Q: A phenylalanine sits among hydrophobic strand residues and loops in this site on an invasion associated locus B family protein from Thioalkalivibrio. How does a minibinder meet it?

The target is: MLGALVALAPTIASGQQAQQPAPAPGQAPAQAPQPVQQEPEVTTHQDWESLCWELDDGSEFCQMQQTLQVENQGQQGPYLQTTVRSEGDRHVMELLLPLGVDLRPGIVMQVDEGEERNAGFVTCIQQGCVAATELTDEMLGELRGGRELNVGFRPLQSEQVLVFDVSLMGFTAASNRL

The starting binder is: KMSFKEAFKIFKEALEFLKKNKKDFKFEDFEKMREEIKKYILKNYPKYKDNEKDLSVVINFFMMFINILN

A: That residue, target Phe153, touches binder Phe4 on helix 1 and Phe61 on helix 4, while the binder's N-terminus runs along a neighboring target strand. All structures and outcomes here are computed, with nothing measured. Each variant is compared with the parent sequence, the best binder up to that point.

Q: True or false: Asp54Ser/Phe62Val would boost the binder's affinity.

A: False; predicted affinity falls sharply. On helix 4, Asp54 hydrogen-bonds to the backbone of target Glu159, and Phe62 grazes target Leu162. The variant has no reliable placement. Serine may be too short for that bond, but either replacement could be responsible.

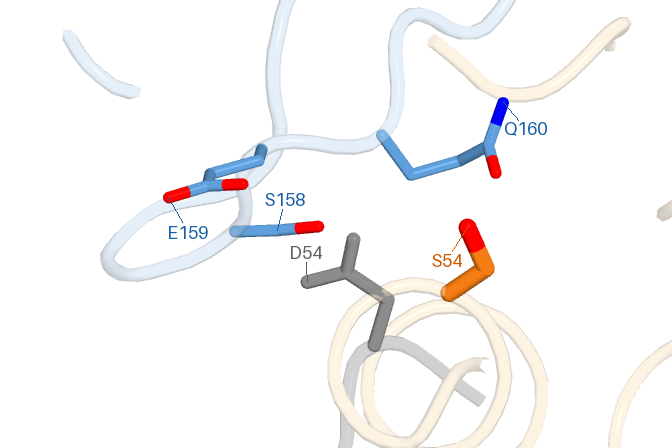
Asp54Ser is overlaid on the parent pose near target Ser158, Glu159 and Gln160, with the old side chain gray, the new orange and target residues blue. Here and below, any dashes link polar atoms that lie close in one sampled model; the discussion ignores those that don't recur across predictions.

Q: Could Met2Ile/Glu16Pro strengthen binding?

A: No, it is predicted to reduce binding greatly, leaving no clear pose. In the binder's N-terminal loop, Met2 forms backbone hydrogen bonds with target Val161 and Val163, which branched isoleucine might disturb. Binder Glu16 has no lasting target contact, but proline could disrupt helix 1.

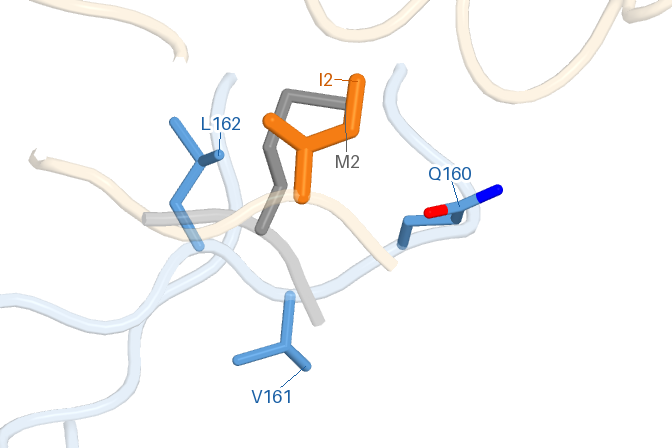
Met2Ile appears beside target Gln160, Val161 and Leu162.

Q: After Lys1Leu/Phe61Val, how well does this binder bind?

A: Less well than before, the model suggests. Binder position 1 loses its salt bridge to target Glu116. Phe61 lies against target Pro98, Gly100, Phe153, Pro155 and Leu162, of which the smaller valine keeps only Leu162. The binder shifts, and both losses may contribute.

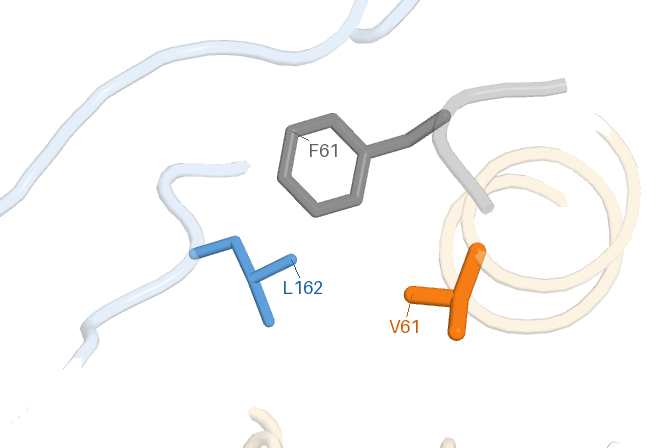
Phe61Val is shown by target Leu162, with the old binder overlaid on the new pose.

Q: Would the Phe4Tyr variant hurt the binder's grip?

A: Yes, it is expected to weaken binding. Phe4 nestles against target Phe153, Leu162 and Phe164, whereas the variant's placement is uncertain. The added hydroxyl probably suits these nonpolar neighbors poorly.

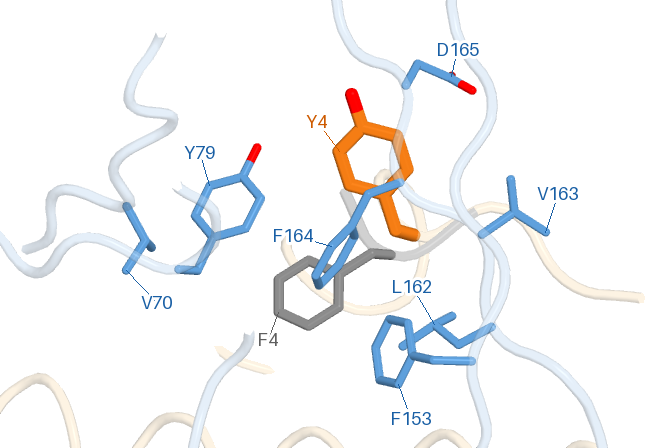
Phe4Tyr is drawn with target Phe153, Leu162 and Phe164.

Q: True or false: Lys1Tyr/Glu16Gln would raise affinity.

A: False; computed affinity stays about level, and the parent sequence is kept. Tyrosine trades the salt bridge with target Glu116 for a hydrogen bond and still rests on target Val161 and Val163, which may compensate. Neither side chain at binder position 16 steadily engages the target.

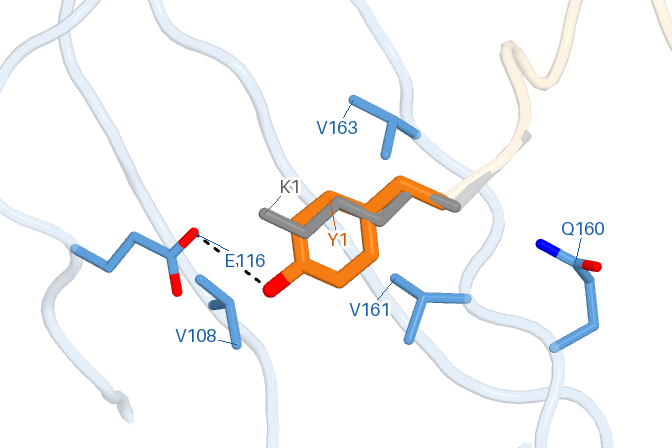
Lys1Tyr appears with target Glu116, Val161 and Val163.

Q: Could Ala7Trp/Phe8Glu tighten binding?

A: No, modelled binding is far weaker, with no dependable pose. On helix 1, Ala7 just brushes target Leu162 and Phe8 covers target Val70. Tryptophan may crowd the interface, while glutamate would put charge against a hydrophobic side chain.

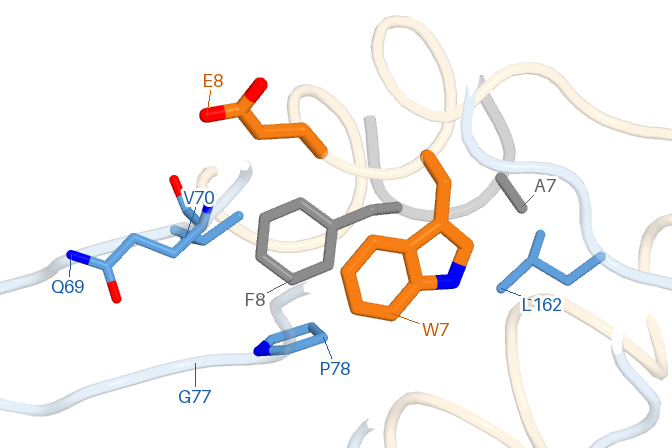
Ala7Trp/Phe8Glu is shown near target Val70, Pro78 and Leu162.

Q: After Ala7Met alone, how well does it bind?

A: Much less well, by prediction. Alanine's light touch on target Leu162 gives way to a complex that cannot be placed with confidence. This position seems to have room only for a small side chain.

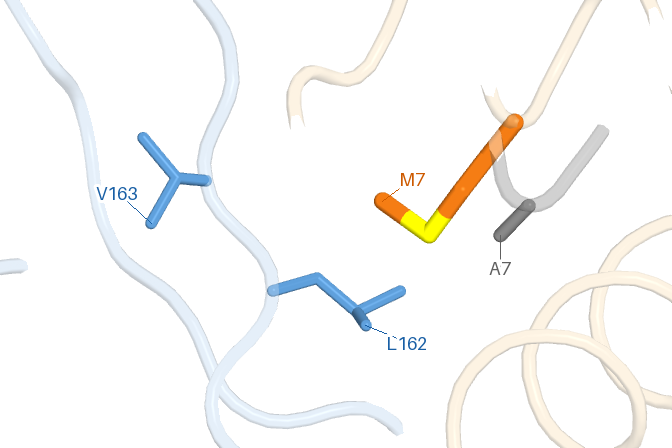
Ala7Met sits beside target Leu162 and Val163.

Q: Would Lys1Arg/Phe4Tyr loosen the binder's hold?

A: Yes, predicted binding weakens. Arginine touches target Val163 but lacks lysine's bridge to Glu116. In a shifted pose, Tyr4 meets target Tyr79 and Asp165, giving up Phe153 and the backbone bond to Val163. Since Phe4Tyr also hurts alone, it is the likelier cause.

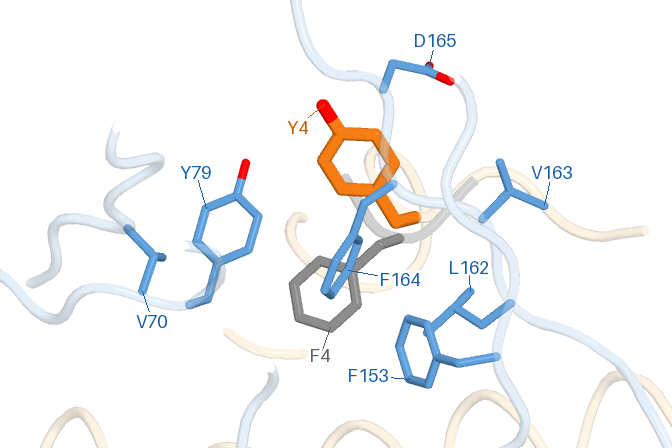
Phe4Tyr is shown among target Tyr79, Phe153, Phe164 and Asp165.

Q: True or false: Phe4Val would improve affinity.

A: False; affinity drops steeply in the model, and no convincing pose emerges. Valine is hydrophobic but probably too short to fill the ring's place against target Phe153, Leu162 and Phe164.

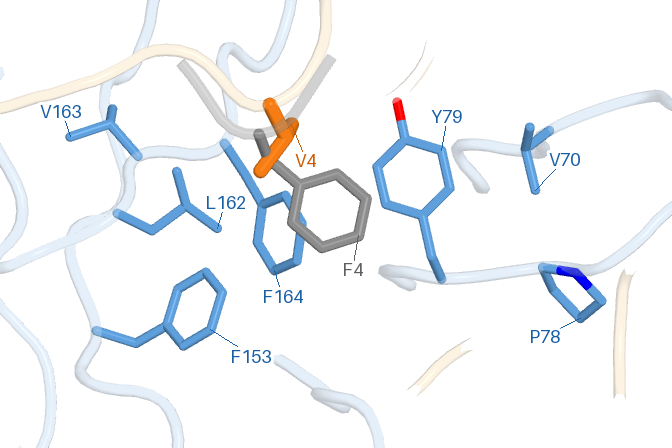
Phe4Val appears with target Phe153, Leu162 and Phe164.

Q: Could Asp54Ala/Phe61Glu boost binding?

A: No, a large loss is predicted, with the pose unresolved. Alanine cannot make aspartate's hydrogen bond to target Glu159, and glutamate brings charge to where the ring meets target Pro98, Phe153 and Pro155. Either could undermine helix 4's hold.

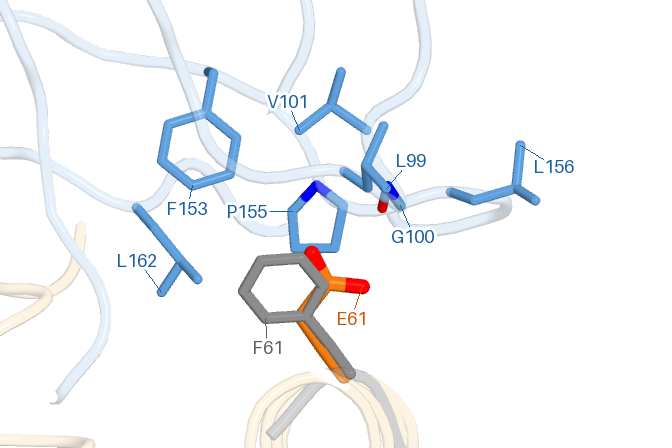
Phe61Glu is drawn near target Gly100, Phe153, Pro155 and Leu162.

Q: How well does the binder do after Phe8Arg/Lys12Arg?

A: It is expected to bind far less well, and its placement is unclear. In the parent sequence, Phe8 leans on target Val70 and Lys12 skims target Asn72. The replacement at position 12 is conservative, so suspicion falls on charging position 8, though neither is isolated.

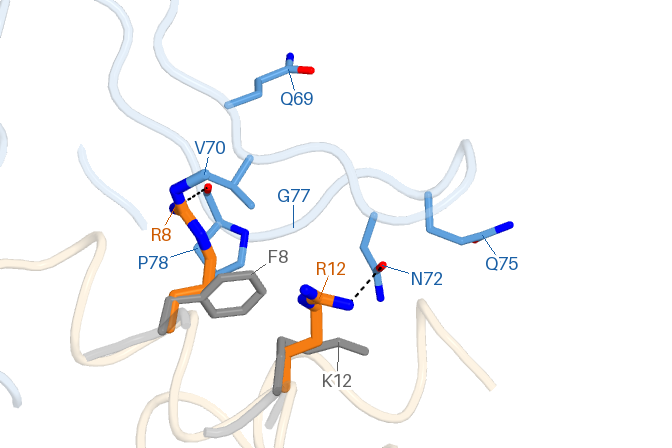
Phe8Arg/Lys12Arg appears near target Val70 and Asn72.

Q: Would Met2Ile/Phe4Tyr hurt the grip?

A: Yes, severely, according to the prediction. Both original residues hydrogen-bond to the backbone of target Val163, and the variant has no trustworthy pose. It fares worse than Phe4Tyr alone, suggesting that isoleucine adds its own penalty.

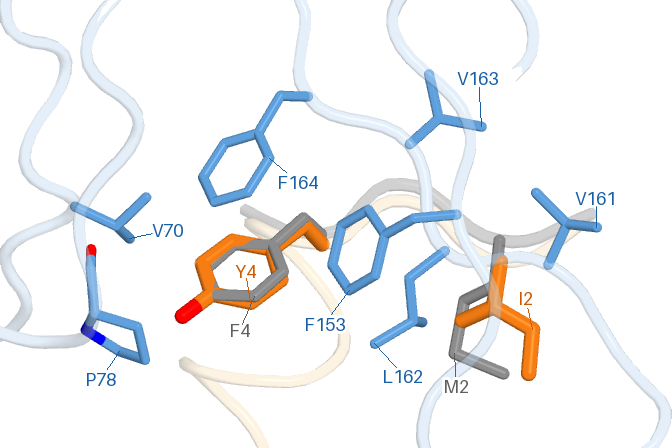
Met2Ile/Phe4Tyr is shown with target Phe153, Val161, Val163 and Phe164.

Q: True or false: Met2Ile/Phe4Trp would increase affinity.

A: False; computed affinity goes far down, again without a settled pose. Tryptophan may be too bulky for phenylalanine's place beside target Leu162 and Phe164, but its effect cannot be separated from isoleucine's.

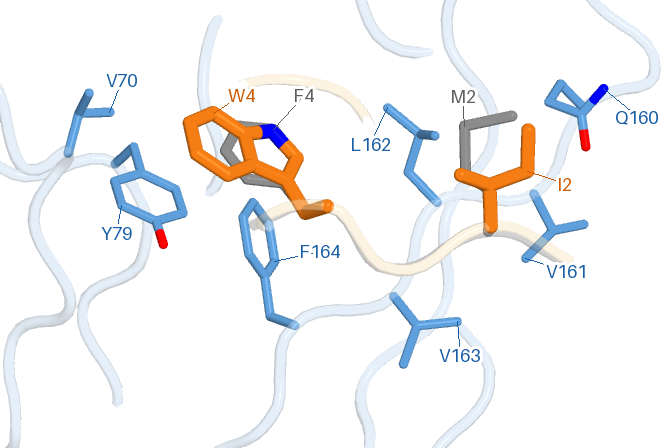
Met2Ile/Phe4Trp is drawn beside target Val161, Leu162, Val163 and Phe164.

Q: Could Ser56Asp strengthen binding?

A: Yes, it is predicted to boost binding, and it joins the parent sequence. Neither serine nor aspartate at this helix 4 position makes a steady target contact. Elsewhere, binder Leu69 reaches target Gly77 and binder Asn70 hydrogen-bonds to target Asn72, while Phe4 leaves target Leu162. The effect seems indirect, and the contacts do not show how it arises.

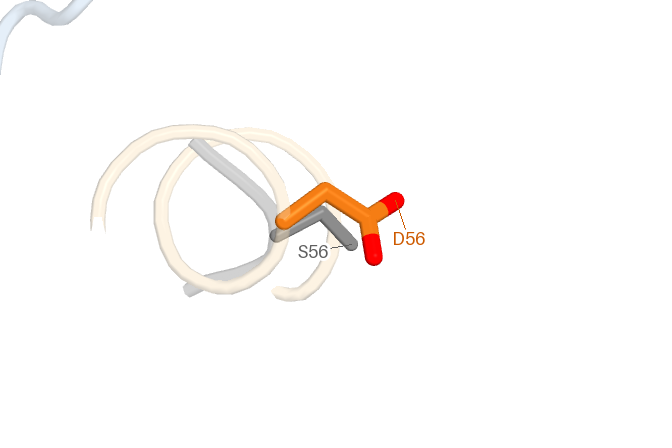
Ser56Asp is shown with no target residue close enough to draw.

Q: After Lys1Arg on that new parent sequence, how well does it bind?

A: About as well as before, in the model, so lysine stays. Arginine keeps target Val163 but loses Val161 and the salt bridge to Glu116, which suggests that the bridge contributes little.

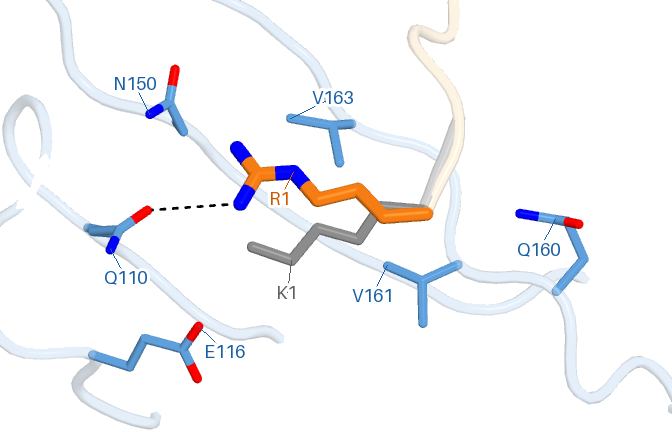
Lys1Arg appears near target Glu116, Val161 and Val163.

Q: Would Ser3Lys/Lys53Leu weaken the grip?

A: No, predicted binding improves, and both replacements are carried forward. In the N-terminal loop, Ser3 hardly reaches target Asp165, whereas the longer, positive lysine forms a salt bridge with it. Position 53 on helix 4 has no stable target contact either way. Binder Lys5 also gains target Tyr79 and binder Asn51 hydrogen-bonds to target Glu159, while Met2 loses its packing. The new charge pair is a plausible reason, but neither replacement is tried alone.

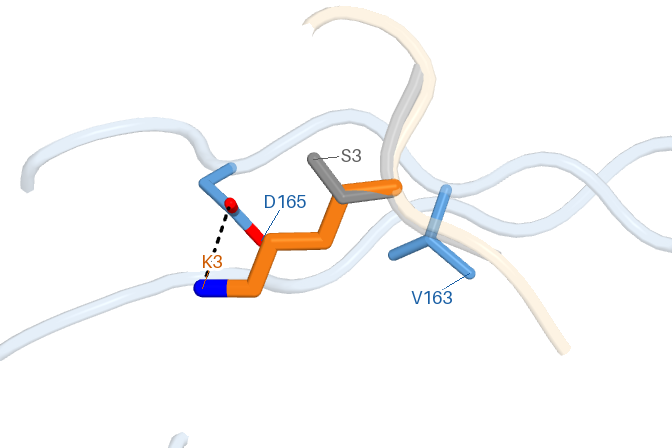
Ser3Lys is shown beside target Val163 and Asp165.

Q: True or false: Lys1Arg/Phe65Asn would boost affinity.

A: False; modelled affinity falls a long way. Here arginine preserves lysine's contacts, including the bridge to target Glu116. On helix 4, Phe65 lies against target Val70, Tyr79 and Pro98, and asparagine exchanges all that for a hydrogen bond to the backbone of target Leu99. With Lys1Arg about neutral earlier, the lost aromatic packing is the probable cause.

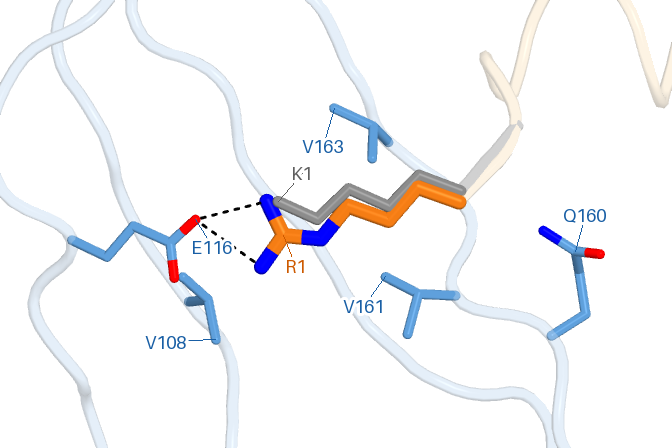
Lys1Arg is drawn with target Glu116, Val161 and Val163.

Q: Which design comes out best overall?

A: The one carrying Ser3Lys/Lys53Leu/Ser56Asp, which has a confidently modelled interface and is predicted to bind far better than the start.

Its sequence is: KMKFKEAFKIFKEALEFLKKNKKDFKFEDFEKMREEIKKYILKNYPKYKDNELDLDVVINFFMMFINILN

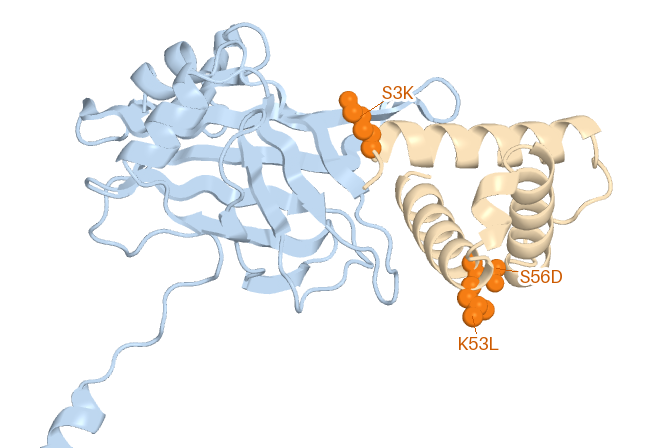
The whole final complex shows the target in pale blue, the binder in pale orange, and the Ser3Lys/Lys53Leu/Ser56Asp side chains as orange spheres.

Q: What does this target want from a binder?

A: The predictions favor a core of phenylalanines: binder Phe4 and Phe61 around target Phe153, and binder Phe8 and Phe65 on target Val70. The case is firmest at position 4, where tyrosine and valine each do worse alone. The other rings change only alongside another replacement.

Around that core, they favor backbone pairing from binder Met2 and Phe4 to the target strand, a small residue at position 7, and binder Asp54 hydrogen-bonding to target Ser158 and Glu159. They also favor Asp56, and Lys3 facing target Asp165 in combination with Leu53. Binder position 1 tolerates lysine, arginine or tyrosine. The changes to avoid are bulk at position 7, smaller or more polar substitutes for the core rings and, more tentatively, isoleucine at position 2 or proline within helix 1.